# Reading a nanobody interface, one mutation at a time

The target, RNA 2',3'-cyclic phosphodiesterase from Methylophaga (possibly one domain of it): MKRLFFALWPDNNSRQQIAQINQQIFFPDIRKLIPDNLHITLVFLGNVDDAIATAVQQRAGDIIAPPISLEFNELDYWVKPKIVCLTCQRQPKAVYQLVNALTAMLAEYPVRVEQRPYRAHITLARKAKQRPELNFSPVVINADSFALVESISTEKGVRYQVRERWLLKG

The starting nanobody: EVQLVESGGGLVQAGGSLRLSCAASGSSFRFLYLRWYRQAPGKQRELVASISPRGNAFYVDSVKGRFTISRDNAENTLYLQMNSLKPEDTAVYYCWDFSYNEDGKDYWGQGTQVTVSS

In silico complex, binder last:
Amino acid sequence: MKRLFFALWPDNNSRQQIAQINQQIFFPDIRKLIPDNLHITLVFLGNVDDAIATAVQQRAGDIIAPPISLEFNELDYWVKPKIVCLTCQRQPKAVYQLVNALTAMLAEYPVRVEQRPYRAHITLARKAKQRPELNFSPVVINADSFALVESISTEKGVRYQVRERWLLKG
Amino acid sequence: EVQLVESGGGLVQAGGSLRLSCAASGSSFRFLYLRWYRQAPGKQRELVASISPRGNAFYVDSVKGRFTISRDNAENTLYLQMNSLKPEDTAVYYCWDFSYNEDGKDYWGQGTQVTVSS
Repeated sequence: MKRLFFALWPDNNSRQQIAQINQQIFFPDIRKLIPDNLHITLVFLGNVDDAIATAVQQRAGDIIAPPISLEFNELDYWVKPKIVCLTCQRQPKAVYQLVNALTAMLAEYPVRVEQRPYRAHITLARKAKQRPELNFSPVVINADSFALVESISTEKGVRYQVRERWLLKG
Repeated sequence: EVQLVESGGGLVQAGGSLRLSCAASGSSFRFLYLRWYRQAPGKQRELVASISPRGNAFYVDSVKGRFTISRDNAENTLYLQMNSLKPEDTAVYYCWDFSYNEDGKDYWGQGTQVTVSS
């Protein structure tokens, strides 16, 4: 079994910019995401067996989608999961095109995919008991690829490992 | 923004053939990972076939070798060629673009009825 998701994977410059925003969060018991784990989830697959993981990885190469530009200009606090995240006031058609293509491909496999309106977000912190006050310039993520990522539980917490990337050429 | 309209259904004798069409409007057809579904009376909708943007097809076991999915990106049209039809293929057939990611709602068209008489 492997715990998998598809994501946009920010470059180092964007990670540094987001890390500077995260430094403004000072609440006790809040759990900030480490810079190496910052990502934008497209579709979460959950736990899948190794044969399905291999097949999905090969089939993802059939996807054609344009490059994606996301402007993260809002701070959101999601009460139920207790997550502080950056979101987009507007999401471009390109991100919906990619998420729709991934979701449609995954229908070929016994993988349960959540069917909710897609909200692109960058998680900044978990276990947040309130919305922080933050000042930031918008973070622009220009993605020319998407990735299949494995979530690995370790004694030190969760580590994300990129398995493969595919170009967004349009 | 993309709308999909099914056509080409009808009444056919077992062993016969039909070709279903799905006409798309909108500018994004070449990016779509397209699918045919069917729903028989009293049953859940089920996947029949899918075709990737690059043209690579997937079929469920019950239709392999009898059905062929294809796409024409120049005409923005998806096809399902159905050969060697059986009474158990009787259903309403839908082509579907999954749009839940924009407004959170599933939209199914009217579909096209296929009836296979024994």

The site spanned helical target residues from Arg59 to Asp62 and between Lys93 and Glu108, plus loop residues including Ile63 to Pro66 and the terminal Gly170. It offered a nonpolar patch bordered by charged side chains.

Every structure and outcome here was computed, and none was checked by experiment. Residues are numbered sequentially along each chain, without an antibody numbering scheme. Each mutation was made in the baseline, the best design up to that step.

## Step 1: F31L

In the binder's CDR1, Phe31 rested against target Ile64, Ala65, Pro66 and Gly170. Changed to leucine, the design came out far behind in the prediction.

The variant could not be placed reliably on the target. Leucine is hydrophobic but smaller and branched, so it probably could not replace a flat ring lying across this loop.

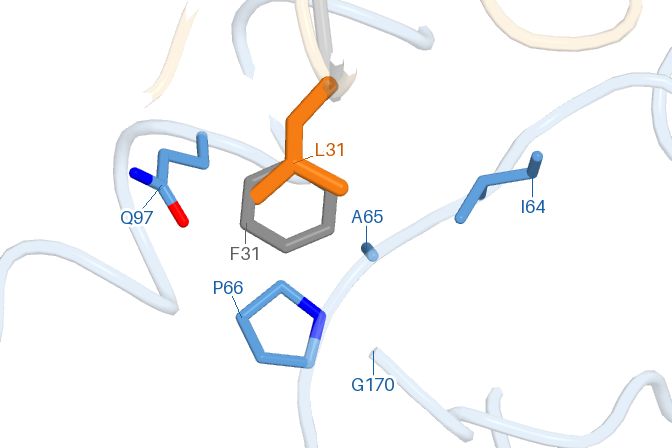
F31L laid onto the earlier design's pose near Ile64, Ala65, Pro66 and Gly170, with the old side chain gray, the new one orange and target residues blue. Only one of the repeated predictions is pictured each time, with dashes for its possible hydrogen bonds; a bond that most other predictions lack is treated as absent in the text.

## Step 2: F98I

Binder Phe98, in CDR3, touched target Thr103 and made a backbone hydrogen bond to Asn100. With isoleucine there, predicted binding was much weaker.

No dependable complex emerged. Isoleucine has the same backbone groups, so the likelier cause was side-chain shape: branching near the backbone may have fitted poorly against the helix.

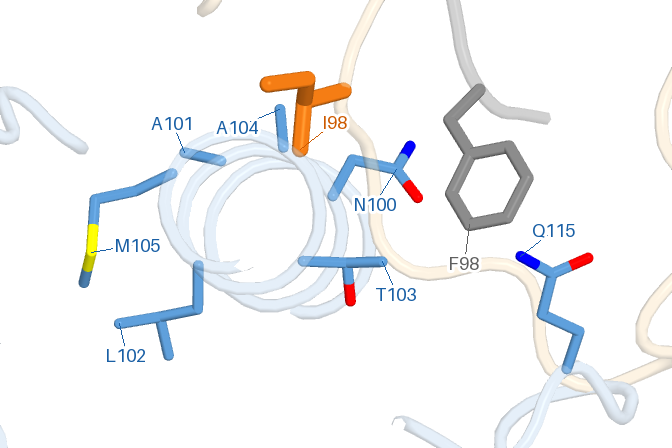
F98I laid onto the earlier design's pose, beside target Asn100, Thr103 and Ala104.

## Step 3: F58Y

The ring of Phe58, in the binder's CDR2, lay against target Glu108. Tyrosine, which adds only a hydroxyl, ranked far lower.

Its binding arrangement was too uncertain to interpret. The hydroxyl may have lacked room or a partner.

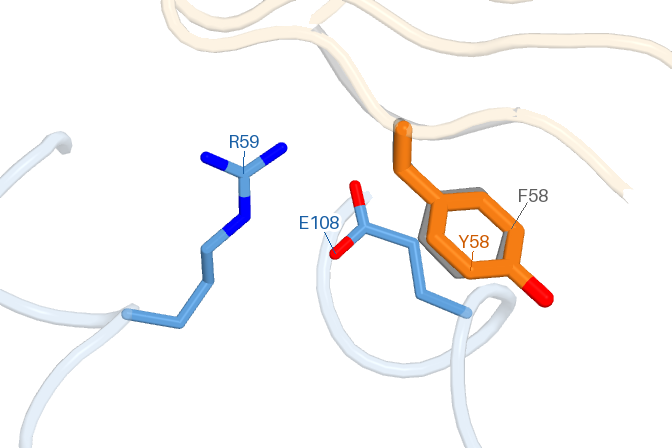
F58Y laid onto the earlier design's pose, with target Arg59 and Glu108.

## Step 4: Y33A

Binder Tyr33, in CDR1, hydrogen-bonded to target Arg59 and Glu108 and nestled against Ile63, Ala101, Ala104, Met105 and Glu108. The predicted effect of cutting it to alanine was strongly negative.

The model found no convincing pose. Alanine removed both ring and hydroxyl, so this step could not show which mattered.

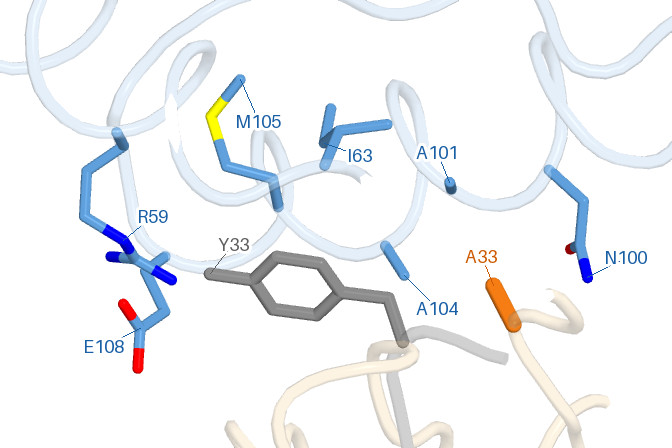
Y33A with target Arg59, Ile63, Ala104, Met105 and Glu108.

## Step 5: Y33F

This mutation removed only the hydroxyl through which binder Tyr33 bonded to target Arg59 and Glu108. The design came out ahead in the prediction and became the baseline.

Phe33 contacted target Arg59, Asp62, Ile63, Ala101, Ala104 and Met105. Binder Ser52 gained a hydrogen bond to Asp62, and Ser50 settled against Glu108. Together with alanine, this suggested that the ring was the valuable part. The hydroxyl's bonds may not have repaid the cost of taking it out of water.

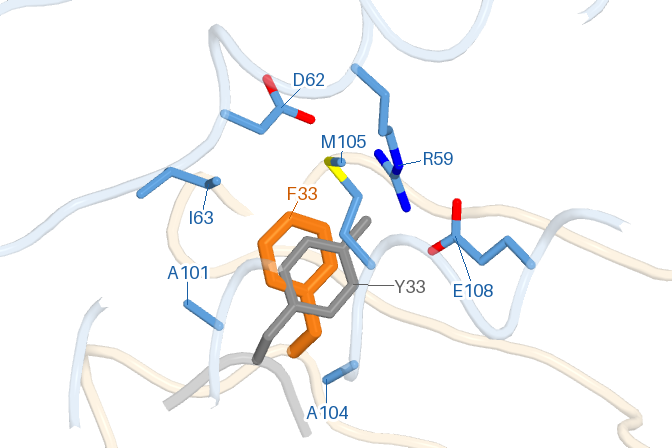
Y33F among target Arg59, Asp62, Ile63, Ala104, Met105 and Glu108.

## Step 6: S99G

Binder Ser99, in CDR3, only grazed target Asn100. Replacing it with glycine made predicted binding stronger, and the mutation was carried forward alongside Y33F.

Gly99 had no persistent target contact, but binder Asn101 now touched target Val99. Glycine permits backbone angles that other residues disfavor, so it may have let the loop sit more comfortably.

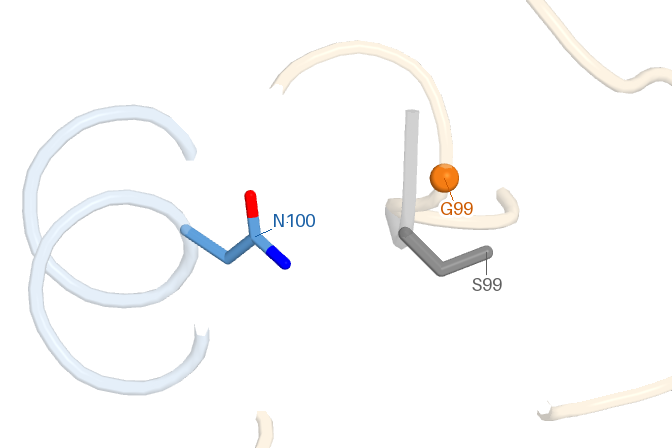
S99G next to target Asn100.

## Step 7: F31Y

Binder Phe31, then touching target Ile64, Ala65, Pro66, Gln97 and Gly170, was changed to tyrosine. The ranking was essentially unchanged, and the baseline stayed.

Tyr31 kept the same partners, although binder Asn101 lost its contact with target Val99. Given the leucine result, an aromatic ring seemed to be what counted here.

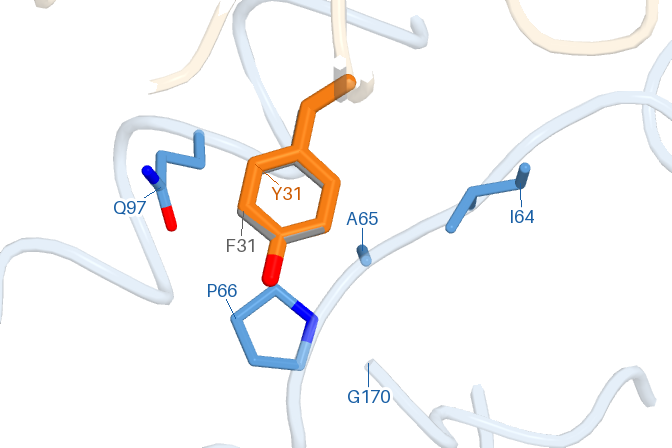
F31Y against target Ile64, Ala65, Pro66, Gln97 and Gly170.

## Step 8: F58L

Leucine replaced the binder's Phe58 ring beside target Glu108. This variant ranked lower than the baseline.

Leu58 touched both Arg59 and Glu108, and binder Arg35 gained a hydrogen bond to the backbone of target Ala104. However, binder Leu47 lost contact with Glu108, and binder Asn101 lost its interactions with target Val99 and Asn100. The altered shape may have shifted the wider interface.

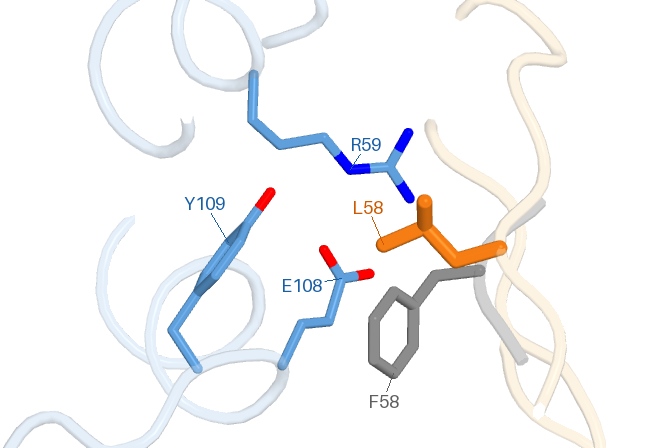
F58L with target Arg59, Glu108 and Tyr109.

## Step 9: D103G

Binder Asp103, in CDR3, made only glancing contact with target Pro117. The predicted effect of glycine here was negative.

Gly103 held no lasting contact. Binder Ser28 gained a hydrogen bond to target Lys93, but Leu47 left Glu108 and binder Asn101 lost a backbone-to-backbone hydrogen bond with target Tyr118. Aspartate may have helped shape the loop, a role that direct contacts would not reveal.

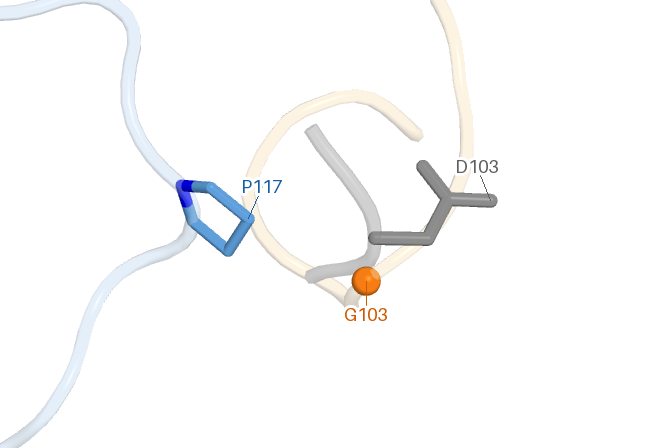
D103G near target Pro117.

## Step 10: S28Q

By this point binder Ser28, in CDR1, just brushed target Gln97. Lengthening it to glutamine left the design behind in the prediction.

Gln28 did form a hydrogen bond to Gln97, so the contacts did not explain the loss. In general, exposed hydrogen bonds earn little because water competes for them.

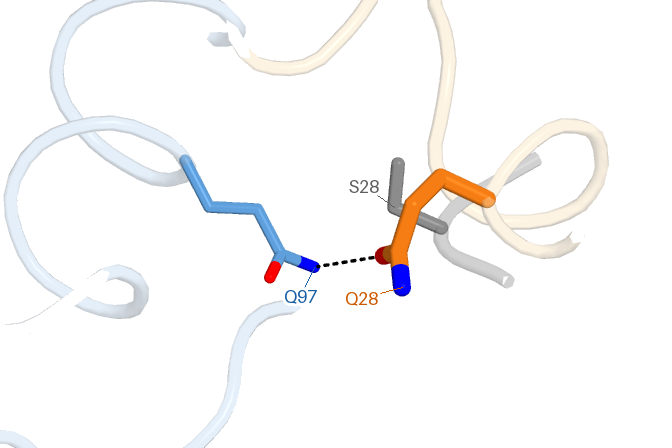
S28Q beside target Gln97.

## Step 11: F58R

Arginine put a positive charge where binder Phe58 had rested on target Glu108. Predicted binding was weaker.

Arg58 formed a salt bridge with Glu108 and touched Tyr109, but also lay against the positively charged target Arg59. The gain and losses seen elsewhere with leucine recurred, and binder Gly99 added a backbone hydrogen bond to target Asn100. Repulsion may have offset the salt bridge, though the resemblance to leucine pointed to loss of the ring as a shared cause.

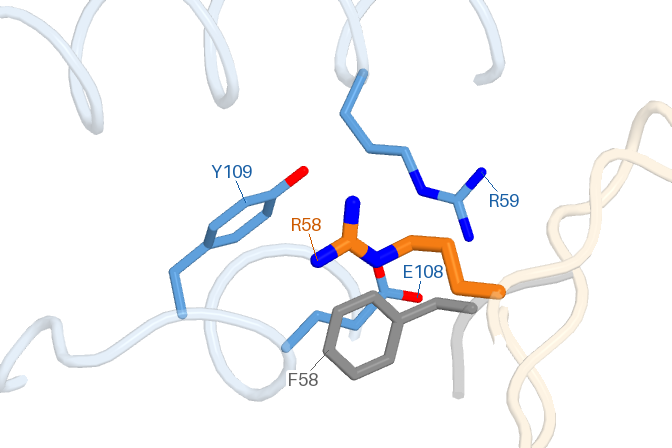
F58R with target Arg59, Glu108 and Tyr109.

## Step 12: F33W

Binder Phe33, seated among target Arg59, Asp62, Ile63, Ala101, Ala104 and Met105, was enlarged to tryptophan. The predicted effect was positive, and Trp33 joined Gly99 in the baseline.

Trp33 kept those partners except Ala101, and both touched and hydrogen-bonded to Glu108, while binder Leu47 and Ser50 gave up their packing against that glutamate. The indole probably suited this mixed surface by combining a broad nonpolar face with an NH donor, apparently a better arrangement than tyrosine offered.

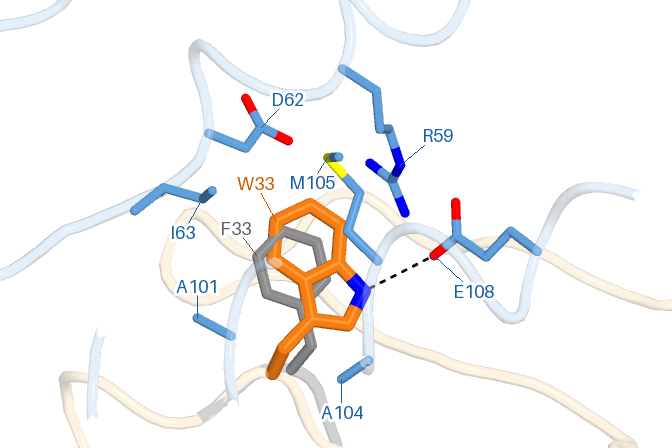
F33W among target Arg59, Asp62, Ile63, Ala104, Met105 and Glu108.

## Step 13: F58Q

Binder Phe58, still against target Glu108, was exchanged for neutral, polar glutamine. The variant ranked far lower.

Gln58 touched Arg59 and Glu108 without hydrogen-bonding to either, and binder Ser50 regained packing against Glu108. These contacts did not account for so large a drop. With tyrosine, leucine and arginine also behind, the position seemed to favor a flat, wholly nonpolar ring.

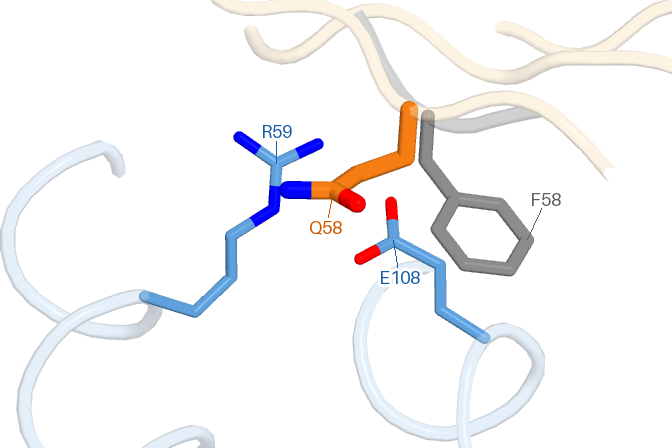
F58Q with target Arg59 and Glu108.

## Step 14: R35Y

Binder Arg35, in CDR1, leaned on target Ala104. With tyrosine in its place, predicted binding was much weaker.

Tyr35 touched Ala104 and Ala107 and hydrogen-bonded to the target backbone at Ala104 and Glu108. Binder Phe98 also reached Ala107, while binder Glu102 lost contact with target Tyr96. The contacts left the size of the loss unexplained. Arginine's flexibility or charge may have mattered beside this acidic end of the helix.

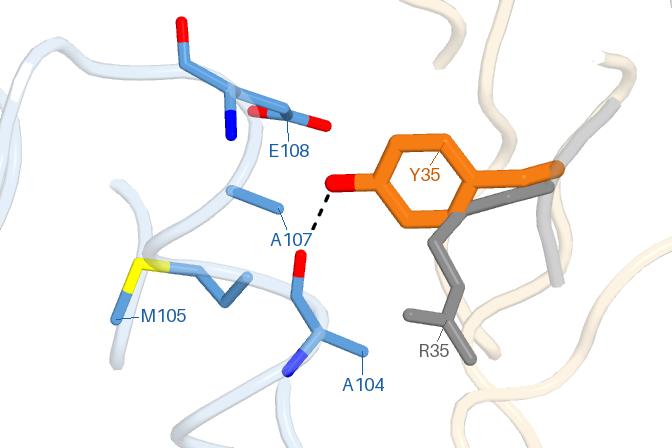
R35Y with target Ala104, Met105, Ala107 and Glu108.

## Step 15: N56L

In CDR2, binder Asn56 touched and hydrogen-bonded to target Asp62, while its backbone bonded to Arg59. Leucine, similar in size but nonpolar, came out behind in the prediction.

Leu56 kept the backbone bond and still touched Asp62, but could not hydrogen-bond to it. Covering a carboxylate without supplying a donor was the likely penalty.

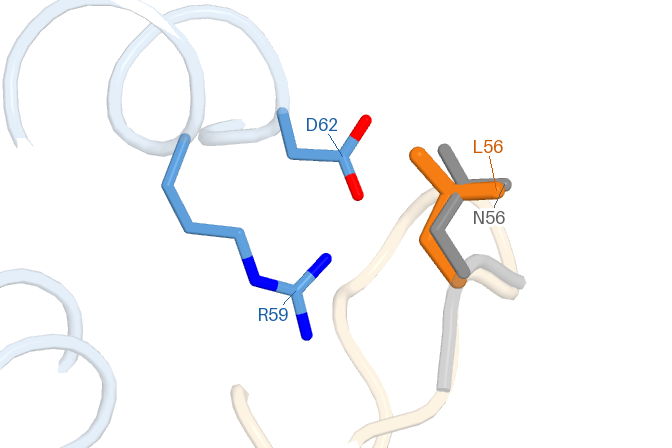
N56L with target Arg59 and Asp62.

## The resulting design

The best design overall came from step 12 and differed from the start by Y33W and S99G. It ranked far higher, with a confidently predicted interface.

Its sequence: EVQLVESGGGLVQAGGSLRLSCAASGSSFRFLWLRWYRQAPGKQRELVASISPRGNAFYVDSVKGRFTISRDNAENTLYLQMNSLKPEDTAVYYCWDFGYNEDGKDYWGQGTQVTVSS

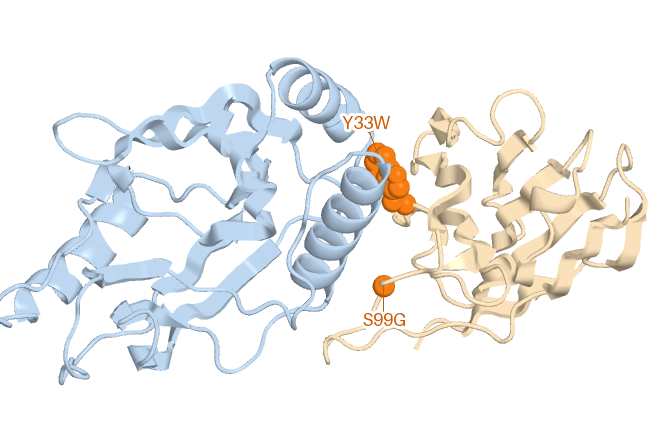
The whole final complex, with the target pale blue, the binder pale orange and the side chains that differ from the start as orange spheres.

## What this target wants

The predictions favored an interface built on aromatic side chains. Binder position 33 did best with tryptophan, covering target Ile63, Ala104 and Met105 while donating a hydrogen bond to Glu108. Position 31 accepted phenylalanine or tyrosine over the Ile64 to Pro66 loop. Phenylalanine was preferred at 58, against Glu108, and at 98, against Asn100 and Thr103.

Around those rings, the modelled interface paired target Asp62 with binder Ser52 and Asn56, and Glu108 with Ser50. The rankings favored keeping binder Ser28, Arg35, Asn56 and Asp103, with glycine at 99.

The predictions argued against trading these rings for nonaromatic side chains, adding a hydroxyl at 58, or facing Asp62 with leucine at 56. They also cautioned against judging a mutation by its new bonds, since several variants gained a hydrogen bond or salt bridge and still ranked lower.